The target is a ComK protein from Anaerococcus, and the sequence used here may cover just one domain of it. The site is built mainly from strands and their connecting loops, including the stretches from Tyr22 onward and from Asn111 onward once the chain below is numbered.

Target sequence: MDKVVAILPTIIKGVGIGCEVYTNKKVFVDRRSCEVFLKHMACERSISVKLMHKNIREILKVSRNLPYCIDAFNVFFPFKINQTENDDFRRGFVNCYYVRDIKNSTIILKNGMTLSSLNRDRALKNNFNNASKIMYMKFARDMAKMRRSMDFIDEIAL

The binder is an antibody Fv, starting from: VH: QVQLQQSGPELVKPGASVKMSCKASGYNISYHAIGWVKQRTGQGLEWIGEIYPLSGNIYYNEKFKDKATLTADKSSNTAYMQLSSLTSEDSAVYFCARFKSINAYALLYWGQGTTVTVSS VL: DIELTQSPASLSASVGETVTITCRASGNIGGYLAWYQQKQGKSPQLLVYKGKKSADGVPSRFSGSGSGTQYSLKINSLQPEDFGSYYCQHRYLSEPYTFGGGTKLEIK

Co-folded model of the target and the binder:
């Protein structure tokens, strides 16, 4: 799968609420809501979203606006797009790895894409900072695991 | 800064075609749709269509689907509109414009306009 | 097939007055409405998007409001530079762009 940059809610005529998936190369529509699509990405890597969010709540000490951590470079945070009580249509998700800047209720991405939010800058920056913390922790754990594997290889190398 | 620079005015004869340009600077044209708007003297704004270079999608107002052809050249960061079979009804100012963001369906950045005059 | 009915078609007002321009949609547009100002011989400029969000650099005297099918642009304490034409516009997802017919604001 191409690198997913953003996942936005959409209405599919005759189907209901799905999502638009923006990658570094293309845009496509999926019949699943944004969060169901994220759960699918997690399931492809044998990750339980329920367990993932439990661990993230403990690390961040927050209960709302939790990021989705698929892997070290695929951590997605929510942002408000629509004023509605329907959670499937209210929020979009953006890959924090691709965020360059946040200003004027706009998320500016490294590839030049921009995304408008109903959140104020402080709320957007808070969600971004939480996702970034999870991203750096995941990266550090992955590097520690890689070092242990290399040390093992060094121990048995002839 | 995002800027859209349009080509200069065109004086053309009925039945001819004209191709105008909209050169983008300050961003990569691939990632944002560019729309085109017609305005006749003393008249309101009419939507012609849009092109989204990343996906290749082009959407035309039904009124203009046989009149206008939208293209984009990613390497020169330029969008184009060709108008065919010109009549006096096509005499207007034509604007290119870009959305504020991917998901804010409002035109924030506008070119200065290209005036087309079809003289008989 | 959303149609926008903009009123009034023209309006005369004095500097310092407060004016309101309205835009009515033929169906619910969910707040996906923008307002533009166009001065004579110039390109349109975005004032308001999503019904009530001000574009960057737009003076606070311009404000948008409304929901569903009924939207308004309010200009408090009119300034000489505010004369010109005003347009509402709707677009959501891949729906066709729809412009209102315009309101010409003339300073008395």
């Amino acid at each position: 799968m191409d690198k997913v940059v953003a996942i936005l809610p959409t209405i599919i005529k005759g189907v209901g609420i799905g999502c638009e998936v923006y990658t570094n190369k293309k845009v496509f529509v999926d019949r699943r809501s944004c969060e169901v699509f994220l759960k699918h990405m997690a399931c492809e890597r044998s990750i339980s979203v329920k367990l993932m969010h439990k661990n993230i709540r403990e690390i961040l000490k927050v209960s709302r606006n939790l990021p989705y951590c698929i892997d070290a470079f695929n951590v997605f945070f929510p942002f408000k797009i629509n004023q509605t009580e329907n959670d499937d249509f209210r929020r979009g998700f953006v890959n924090c790895y691709y965020v360059r800047d946040i200003k004027n209720s706009t998320i500016i991405l490294k590839n030049g894409m921009t995304l408008s939010s109903l959140n104020r800058d402080r709320a957007l920056k808070n969600n971004f900072n939480n996702a970034s913390k999870i991203m750096y922790m995941k990266f550090a754990r992955d590097m520690a695991k890689m070092r242990r594997s290399m040390d093992f290889i060094d121990e048995i190398a002839l | 800064q995002v800027q859209l620079q349009q080509s200069g005015p065109e004086l053309v004869k009925p039945g001819a075609s004209v191709k105008m340009s909209c050169k983008a600077s300050g961003y990569n044209i691939s990632y944002h749709a560019i729309g085109w708007v017609k305005q006749r003297t003393g008249q309101g704004l009419e939507w012609i269509g849009e092109i989204y270079p990343l996906s290749g999608n082009i959407y035309y107002n039904e009124k203009f689907k046989d009149k206008a052809t939208l293209t984009a050249d990613k390497s020169s960061n330029t969008a184009y509109m060709q108008l065919s079979s010109l009549t006096s009804e096509d005499s207007a100012v034509y604007f290119c414009a870009r959305f504020k963001s991917i998901n804010a369906y409002a035109l924030l950045y506008w070119g200065q306009g290209t005036t087309v005059t079809v003289s008989s | 097939d959303i149609e926008l009915t903009q009123s009034p078609a023209s309006l005369s007002a004095s500097v310092g007055e407060t004016v309101t321009i309205t835009c009515r949609a033929s169906g619910n547009i969910g707040g996906y409405l923008a307002w533009y100002q166009q001065k004579q011989g110039k390109s349109p400029q975005l004032l308001v998007y999503k019904g009530k969000k001000s574009a960057d650099g737009v003076p606070s005297r311009f404000s948008g409001s409304g929901s569903g099918t009924q939207y308004s642009l309010k200009i408090n304490s009119l300034q000489p530079e505010d004369f010109g034409s005003y347009y509402c516009q709707h677009r959501y997802l891949s729906e066709p762009y729809t412009f209102g017919g315009g309101t010409k604001l003339e300073i008395k």

Heavy and light chain positions carry the prefixes H: and L:, while residues without a prefix belong to the target. Numbering runs sequentially along each chain. All structures and binding effects here are model predictions, not experimental findings.

At the start, CDR-H3 lies along the target strand from Thr114 to Ser116, and H:Tyr31 rests against Asn111 and Met113. CDR-H2 meets Lys25 through Val27, while the light chain reaches Ile81, Asn82 and Phe89.

## Variant 1: H:H32E

The predicted effect of H:H32E is strongly negative. The original histidine in CDR-H1 only grazes Gly112, Met113 and Thr114, yet with glutamate the complex can no longer be modelled reliably. Such light contacts do not explain so large a loss, though a negative charge may be poorly accommodated beside this uncharged stretch.

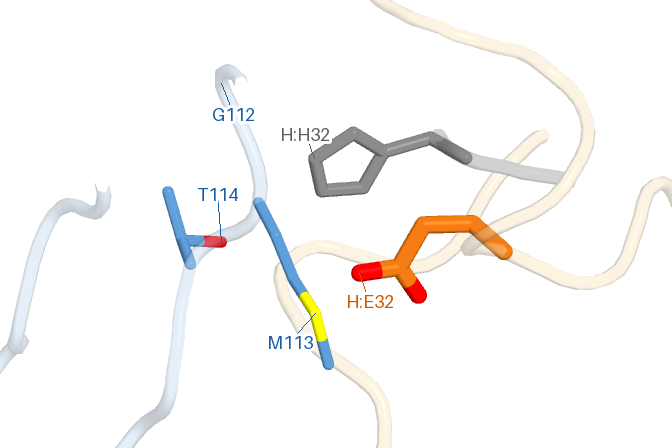
H:H32E beside Gly112, Met113 and Thr114, with the old side chain in gray, the new one in orange and the target's residues in blue. Each close-up shows one of several predicted models, with close polar atoms joined by dashes; a bond that most other predictions lack is treated as absent in the text.

## Variant 2: H:N103S

H:N103S is expected to reduce affinity sharply. H:Asn103 sits against Ser116 and hydrogen bonds to its backbone, whereas the serine variant has no dependable binding mode. Serine is also polar, but its shorter side chain may not span the distance that the amide does.

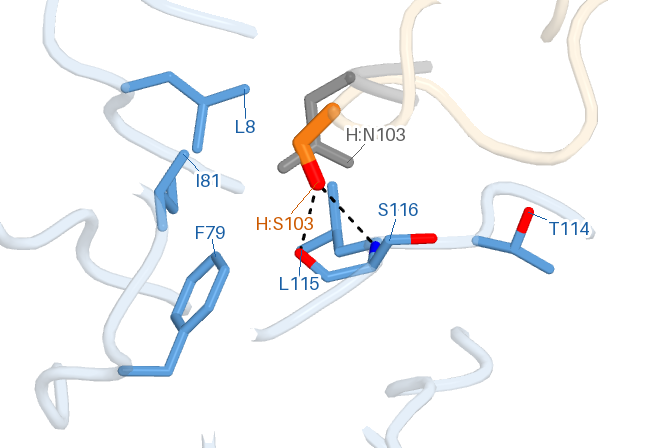
H:N103S with Thr114, Leu115 and Ser116, along with Leu8, Phe79 and Ile81.

## Variant 3: H:I102V

H:I102V performs about as well as the running best in silico and is not adopted. Isoleucine contacts Tyr22 and Leu115 while its backbone hydrogen bonds to the backbone of Thr114. Valine, one carbon smaller, gives up the side-chain packing but keeps the backbone bond. That suggests the main-chain pairing matters more than the extra packing.

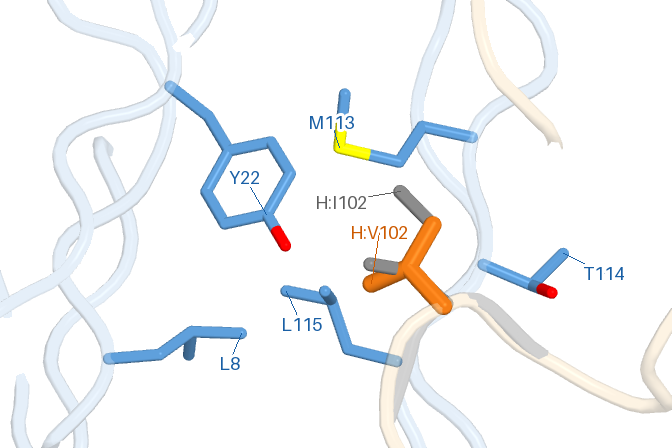
H:I102V near Tyr22, Thr114 and Leu115.

## Variant 4: H:S101Y

The calculation heavily disfavors H:S101Y. This CDR-H3 serine nestles against Thr114 and Leu115 and hydrogen bonds to both the side chain and backbone of Ser116. With tyrosine, the antibody's placement becomes uncertain. Tyrosine still offers a hydroxyl, but at the far end of a ring that probably cannot fit so close to the strand.

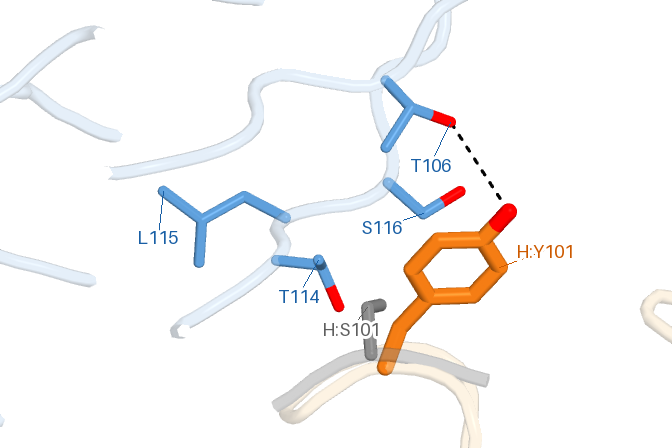
H:S101Y with Thr106, Thr114, Leu115 and Ser116.

## Variant 5: H:S101Q/L:K53Y

The pair H:S101Q/L:K53Y underperforms badly in silico, leaving no trustworthy model of the complex. H:Ser101 is closely engaged with the target strand, while L:Lys53 in CDR-L2 only brushes Ser105, Ser117 and Leu118. A long glutamine could crowd the strand, but the two substitutions cannot be judged separately here.

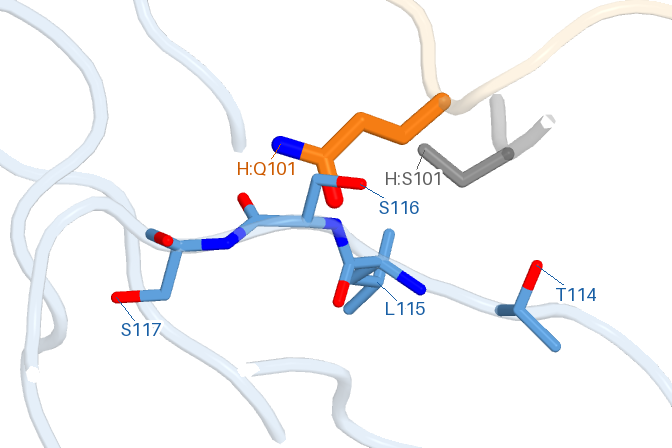
H:S101Q, laid onto the earlier design's pose, beside Thr114 through Ser117.

## Variant 6: H:Y31L/L:L93F

H:Y31L/L:L93F has a negative predicted effect. Leucine at H:31 keeps the tyrosine's contact with Met113 and trades Asn111 for Gly112. In CDR-L3, L:Leu93 only skims Thr10, Ile11 and Glu20, whereas phenylalanine presses against Pro9, Thr10 and Phe89. Elsewhere, H:Tyr52 loses its contact with Val27. The added aromatic packing is not enough to put the pair ahead, and the cost cannot be assigned to either substitution.

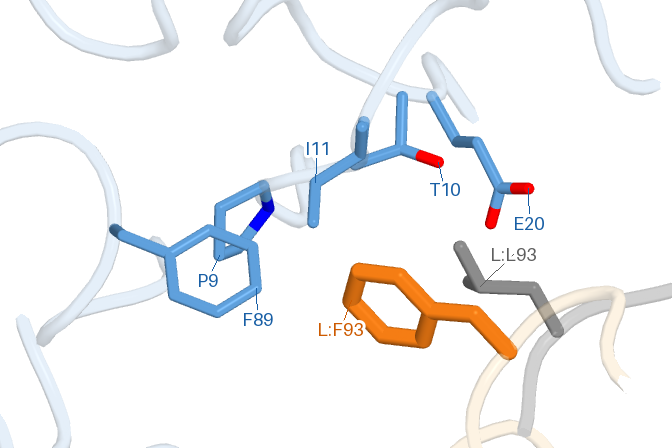
L:L93F among Pro9, Thr10, Ile11, Glu20 and Phe89.

## Variant 7: H:I102F/H:N103D

A steep drop in affinity is expected for H:I102F/H:N103D. The original residues pair with the backbones of Thr114 and Ser116, and the variant finds no convincing arrangement on the target. Phenylalanine adds bulk near Tyr22 and Leu115, while aspartate replaces a neutral amide with a charged group that cannot donate hydrogen bonds. Either change could be responsible.

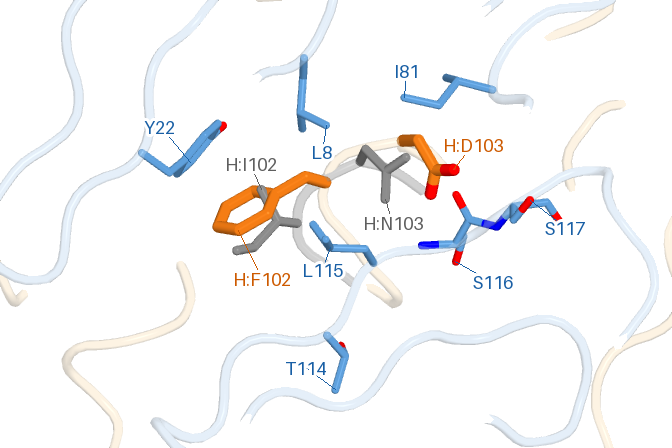
H:I102F/H:N103D, laid onto the earlier design's pose, near Tyr22 and Thr114 through Ser117.

## Variant 8: H:I102Y

H:I102Y is strongly disfavored by the calculation. Isoleucine fits against Tyr22 and Leu115, but tyrosine leaves the binding mode unresolved. Since valine is tolerated here, the likely problem is size and shape: a large ring may push the loop away from its backbone pairing with Thr114.

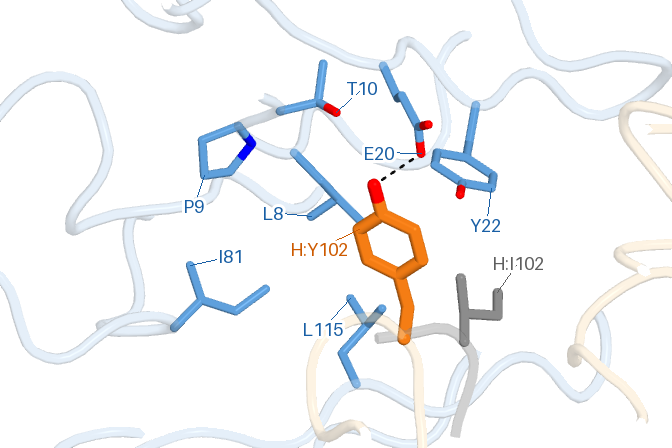
H:I102Y with Leu8, Tyr22 and Leu115 among the surrounding residues.

## Variant 9: H:S101Q/L:Y92E

For H:S101Q/L:Y92E, the predicted effect is large and negative. The pair replaces both the serine that bonds to Ser116 and the CDR-L3 tyrosine that leans on Phe89, and no reliable complex emerges. Glutamine at H:101 has now featured in two poor variants, which casts suspicion on it. However, a carboxylate next to the nonpolar ring of Phe89 could also be costly.

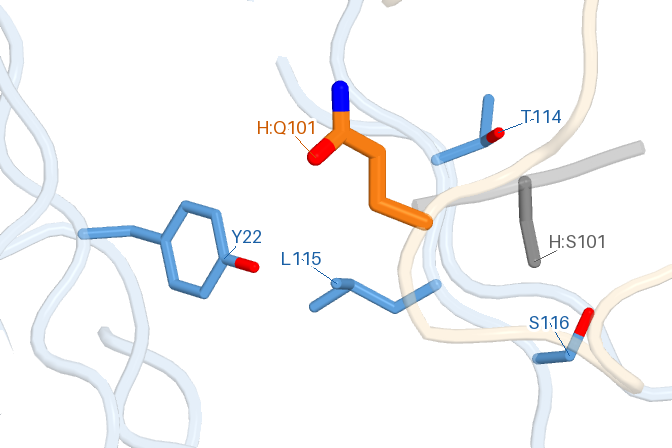
H:S101Q, laid onto the earlier design's pose, with Tyr22, Thr114, Leu115 and Ser116.

## Variant 10: H:N103H

H:N103H falls far short of the running best in silico. Asparagine's hydrogen bond to the Ser116 backbone gives way to a complex that cannot be placed with confidence. Histidine can form hydrogen bonds too, but from a larger, rigid ring. With both a smaller and a larger polar residue faring poorly, this position seems to need the particular geometry of asparagine.

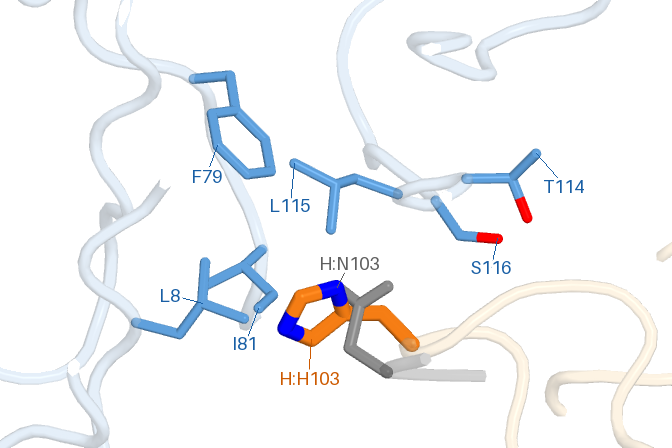
H:N103H near Leu8, Phe79, Ile81 and Ser116.

## Variant 11: H:Y31L/H:S101T

H:Y31L/H:S101T is expected to enhance affinity, and it becomes the running best. Leucine at H:31 again lies against Gly112 and Met113, where tyrosine met Asn111 and Met113. Threonine at H:101 keeps the contacts with Thr114 and Leu115 and the hydrogen bond to the Ser116 side chain. It loses the bond to that residue's backbone but adds packing against it.

Unlike tyrosine or glutamine, threonine holds a hydroxyl close to the main chain and adds only a methyl group, which plausibly suits the tight space. Neither substitution is tested alone, so the gain belongs to the pair, and both are carried forward.

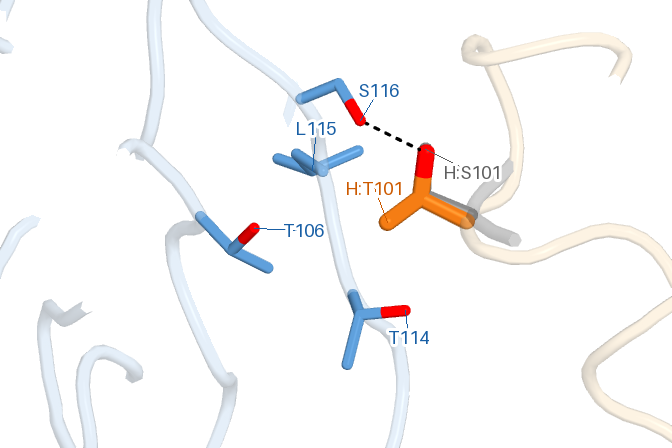
H:S101T with Thr106, Thr114, Leu115 and Ser116.

## Variant 12: H:A104N

The calculation favors H:A104N, which joins the running best. Alanine and asparagine alike make only glancing contact with Ser116, so the visible changes lie elsewhere. H:His32 gains hydrogen bonds to the backbone and side chain of Thr114. Meanwhile, H:Thr101 loses its packing against Ser116, L:Tyr32 its bond to Asn82, and L:Tyr92 its contact with Phe89. The asparagine may act indirectly, shifting how the heavy chain sits on the strand.

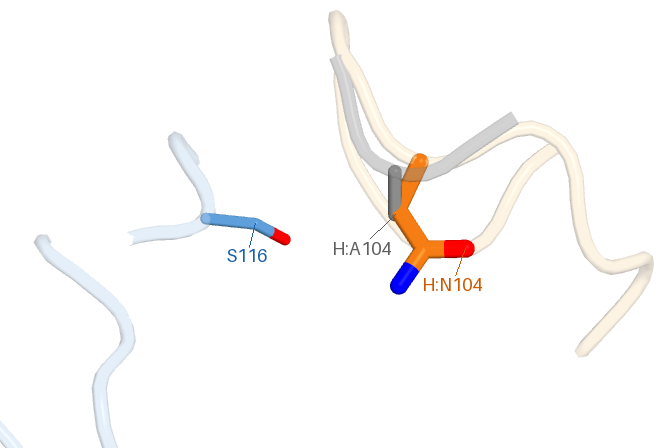
H:A104N next to Ser116.

## Variant 13: H:L54F

The predicted effect of H:L54F is neutral, so leucine stays. In CDR-H2, leucine touches Lys25 and Lys26, and phenylalanine extends that footprint to Val27 and Met113. The L:Tyr32 bond to Asn82 and the L:Tyr92 contact with Phe89 also return. There appears to be room for a ring here, but the contacts do not explain why the broader interface brings no benefit.

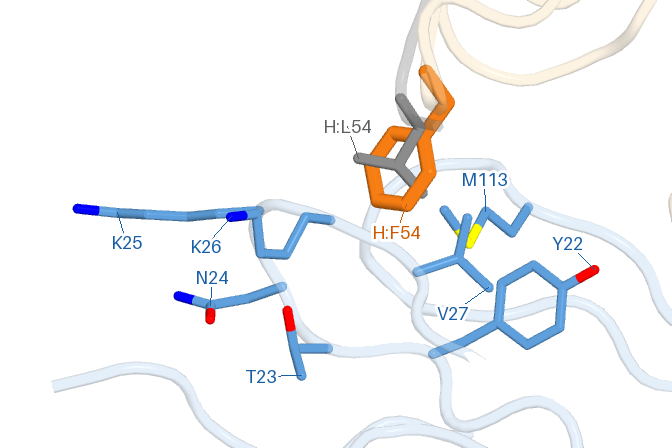
H:L54F near Lys25, Lys26, Val27 and Met113.

## Variant 14: H:L31S

H:L31S outperforms the running best in silico and takes its place. By this stage, leucine contacts Asn111, Gly112 and Met113, and serine keeps the latter two. Next door, H:His32 now packs against Thr114, and L:Tyr92 regains Phe89. A small polar side chain may let CDR-H1 settle closer to the strand, so hydrophobic bulk seems unnecessary at H:31.

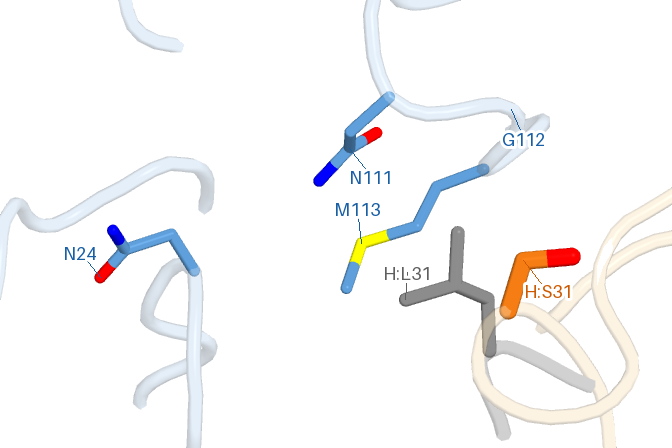
H:L31S with Asn24, Asn111, Gly112 and Met113.

## Variant 15: H:I102F

H:I102F is expected to reduce affinity severely. In the running best, isoleucine is lodged against Tyr22, Met113 and Leu115, with its backbone still paired to Thr114. Phenylalanine alone is enough to make the modelled complex unreliable. It resembles tyrosine in this respect, which points to the bulk of the ring as the obstacle, with or without a hydroxyl.

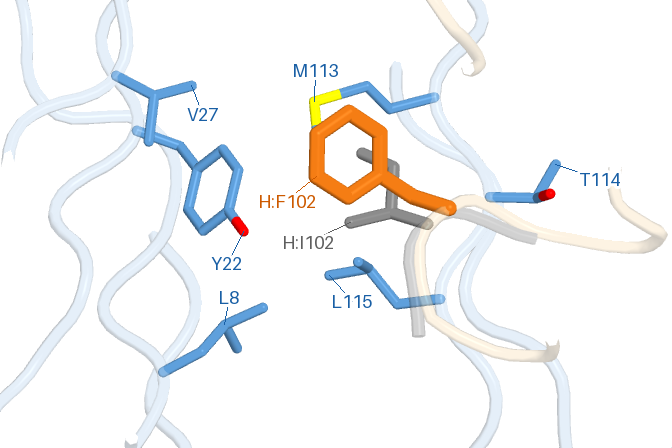
H:I102F among Tyr22, Met113, Thr114 and Leu115.

## Variant 16: L:Y92L

L:Y92L is disfavored by the calculation and is not kept. Tyrosine here hydrogen bonds to Asn82 and rests against Phe89, while leucine does neither and merely grazes Ile11. L:Lys50 gains a bond to the Ile81 backbone, but H:His32 loses its packing against Thr114 and L:Leu93 loses Phe89. Tyrosine probably suits this spot by offering a ring to the nonpolar neighbor and a hydroxyl to the polar one.

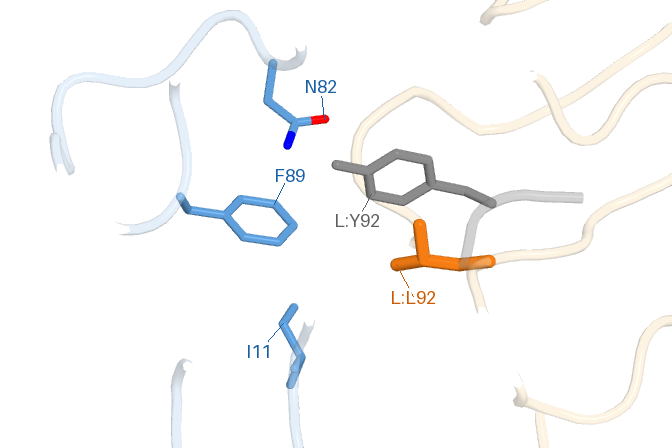
L:Y92L with Ile11, Asn82 and Phe89.

## What the target wants

The best design overall is variant 14, which differs from the start by H:Y31S/H:S101T/H:A104N. It far outperforms the starting antibody in silico, and its interface is modelled with confidence.

Final sequence: VH: QVQLQQSGPELVKPGASVKMSCKASGYNISSHAIGWVKQRTGQGLEWIGEIYPLSGNIYYNEKFKDKATLTADKSSNTAYMQLSSLTSEDSAVYFCARFKTINNYALLYWGQGTTVTVSS VL: DIELTQSPASLSASVGETVTITCRASGNIGGYLAWYQQKQGKSPQLLVYKGKKSADGVPSRFSGSGSGTQYSLKINSLQPEDFGSYYCQHRYLSEPYTFGGGTKLEIK

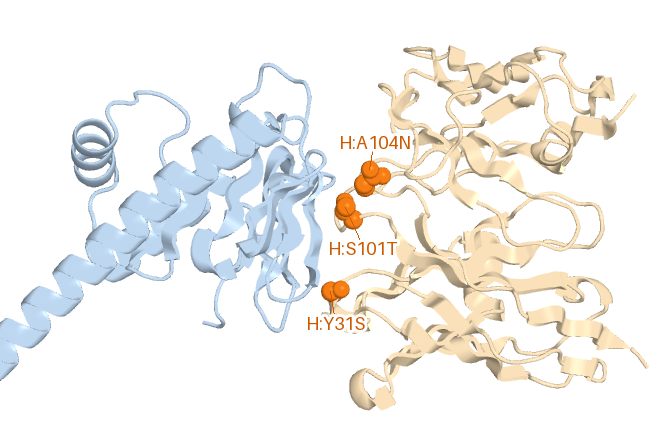
The whole final complex, with the target in pale blue, the binder in pale orange and the side chains that differ from the start as orange spheres.

The predictions favor a close fit between CDR-H3 and the strand from Met113 to Ser116. H:101 suits a small hydroxyl-bearing residue, threonine or serine, that can bond to Ser116. H:102 needs a branched aliphatic residue, isoleucine or valine, with its backbone paired to Thr114. H:103 does best as asparagine, bonded to the Ser116 backbone, and asparagine is also preferred to alanine at H:104 despite little direct contact.

Around that core, the calculations favor serine over leucine at H:31, and histidine at H:32, where it bonds to Thr114. On the light chain, L:Tyr92 links Asn82 and Phe89, with L:Leu93 against Ile11 and Phe89. H:54 accepts either leucine or phenylalanine.

The predictions argue against aromatic rings at H:101 and H:102, serine or histidine at H:103, glutamate at H:32 and leucine at L:92. Glutamine at H:101 and aspartate at H:103 are also suspect, though they appear only alongside other substitutions. On this target, preserving the hydrogen bonds along the strand appears to count for more than adding contact area.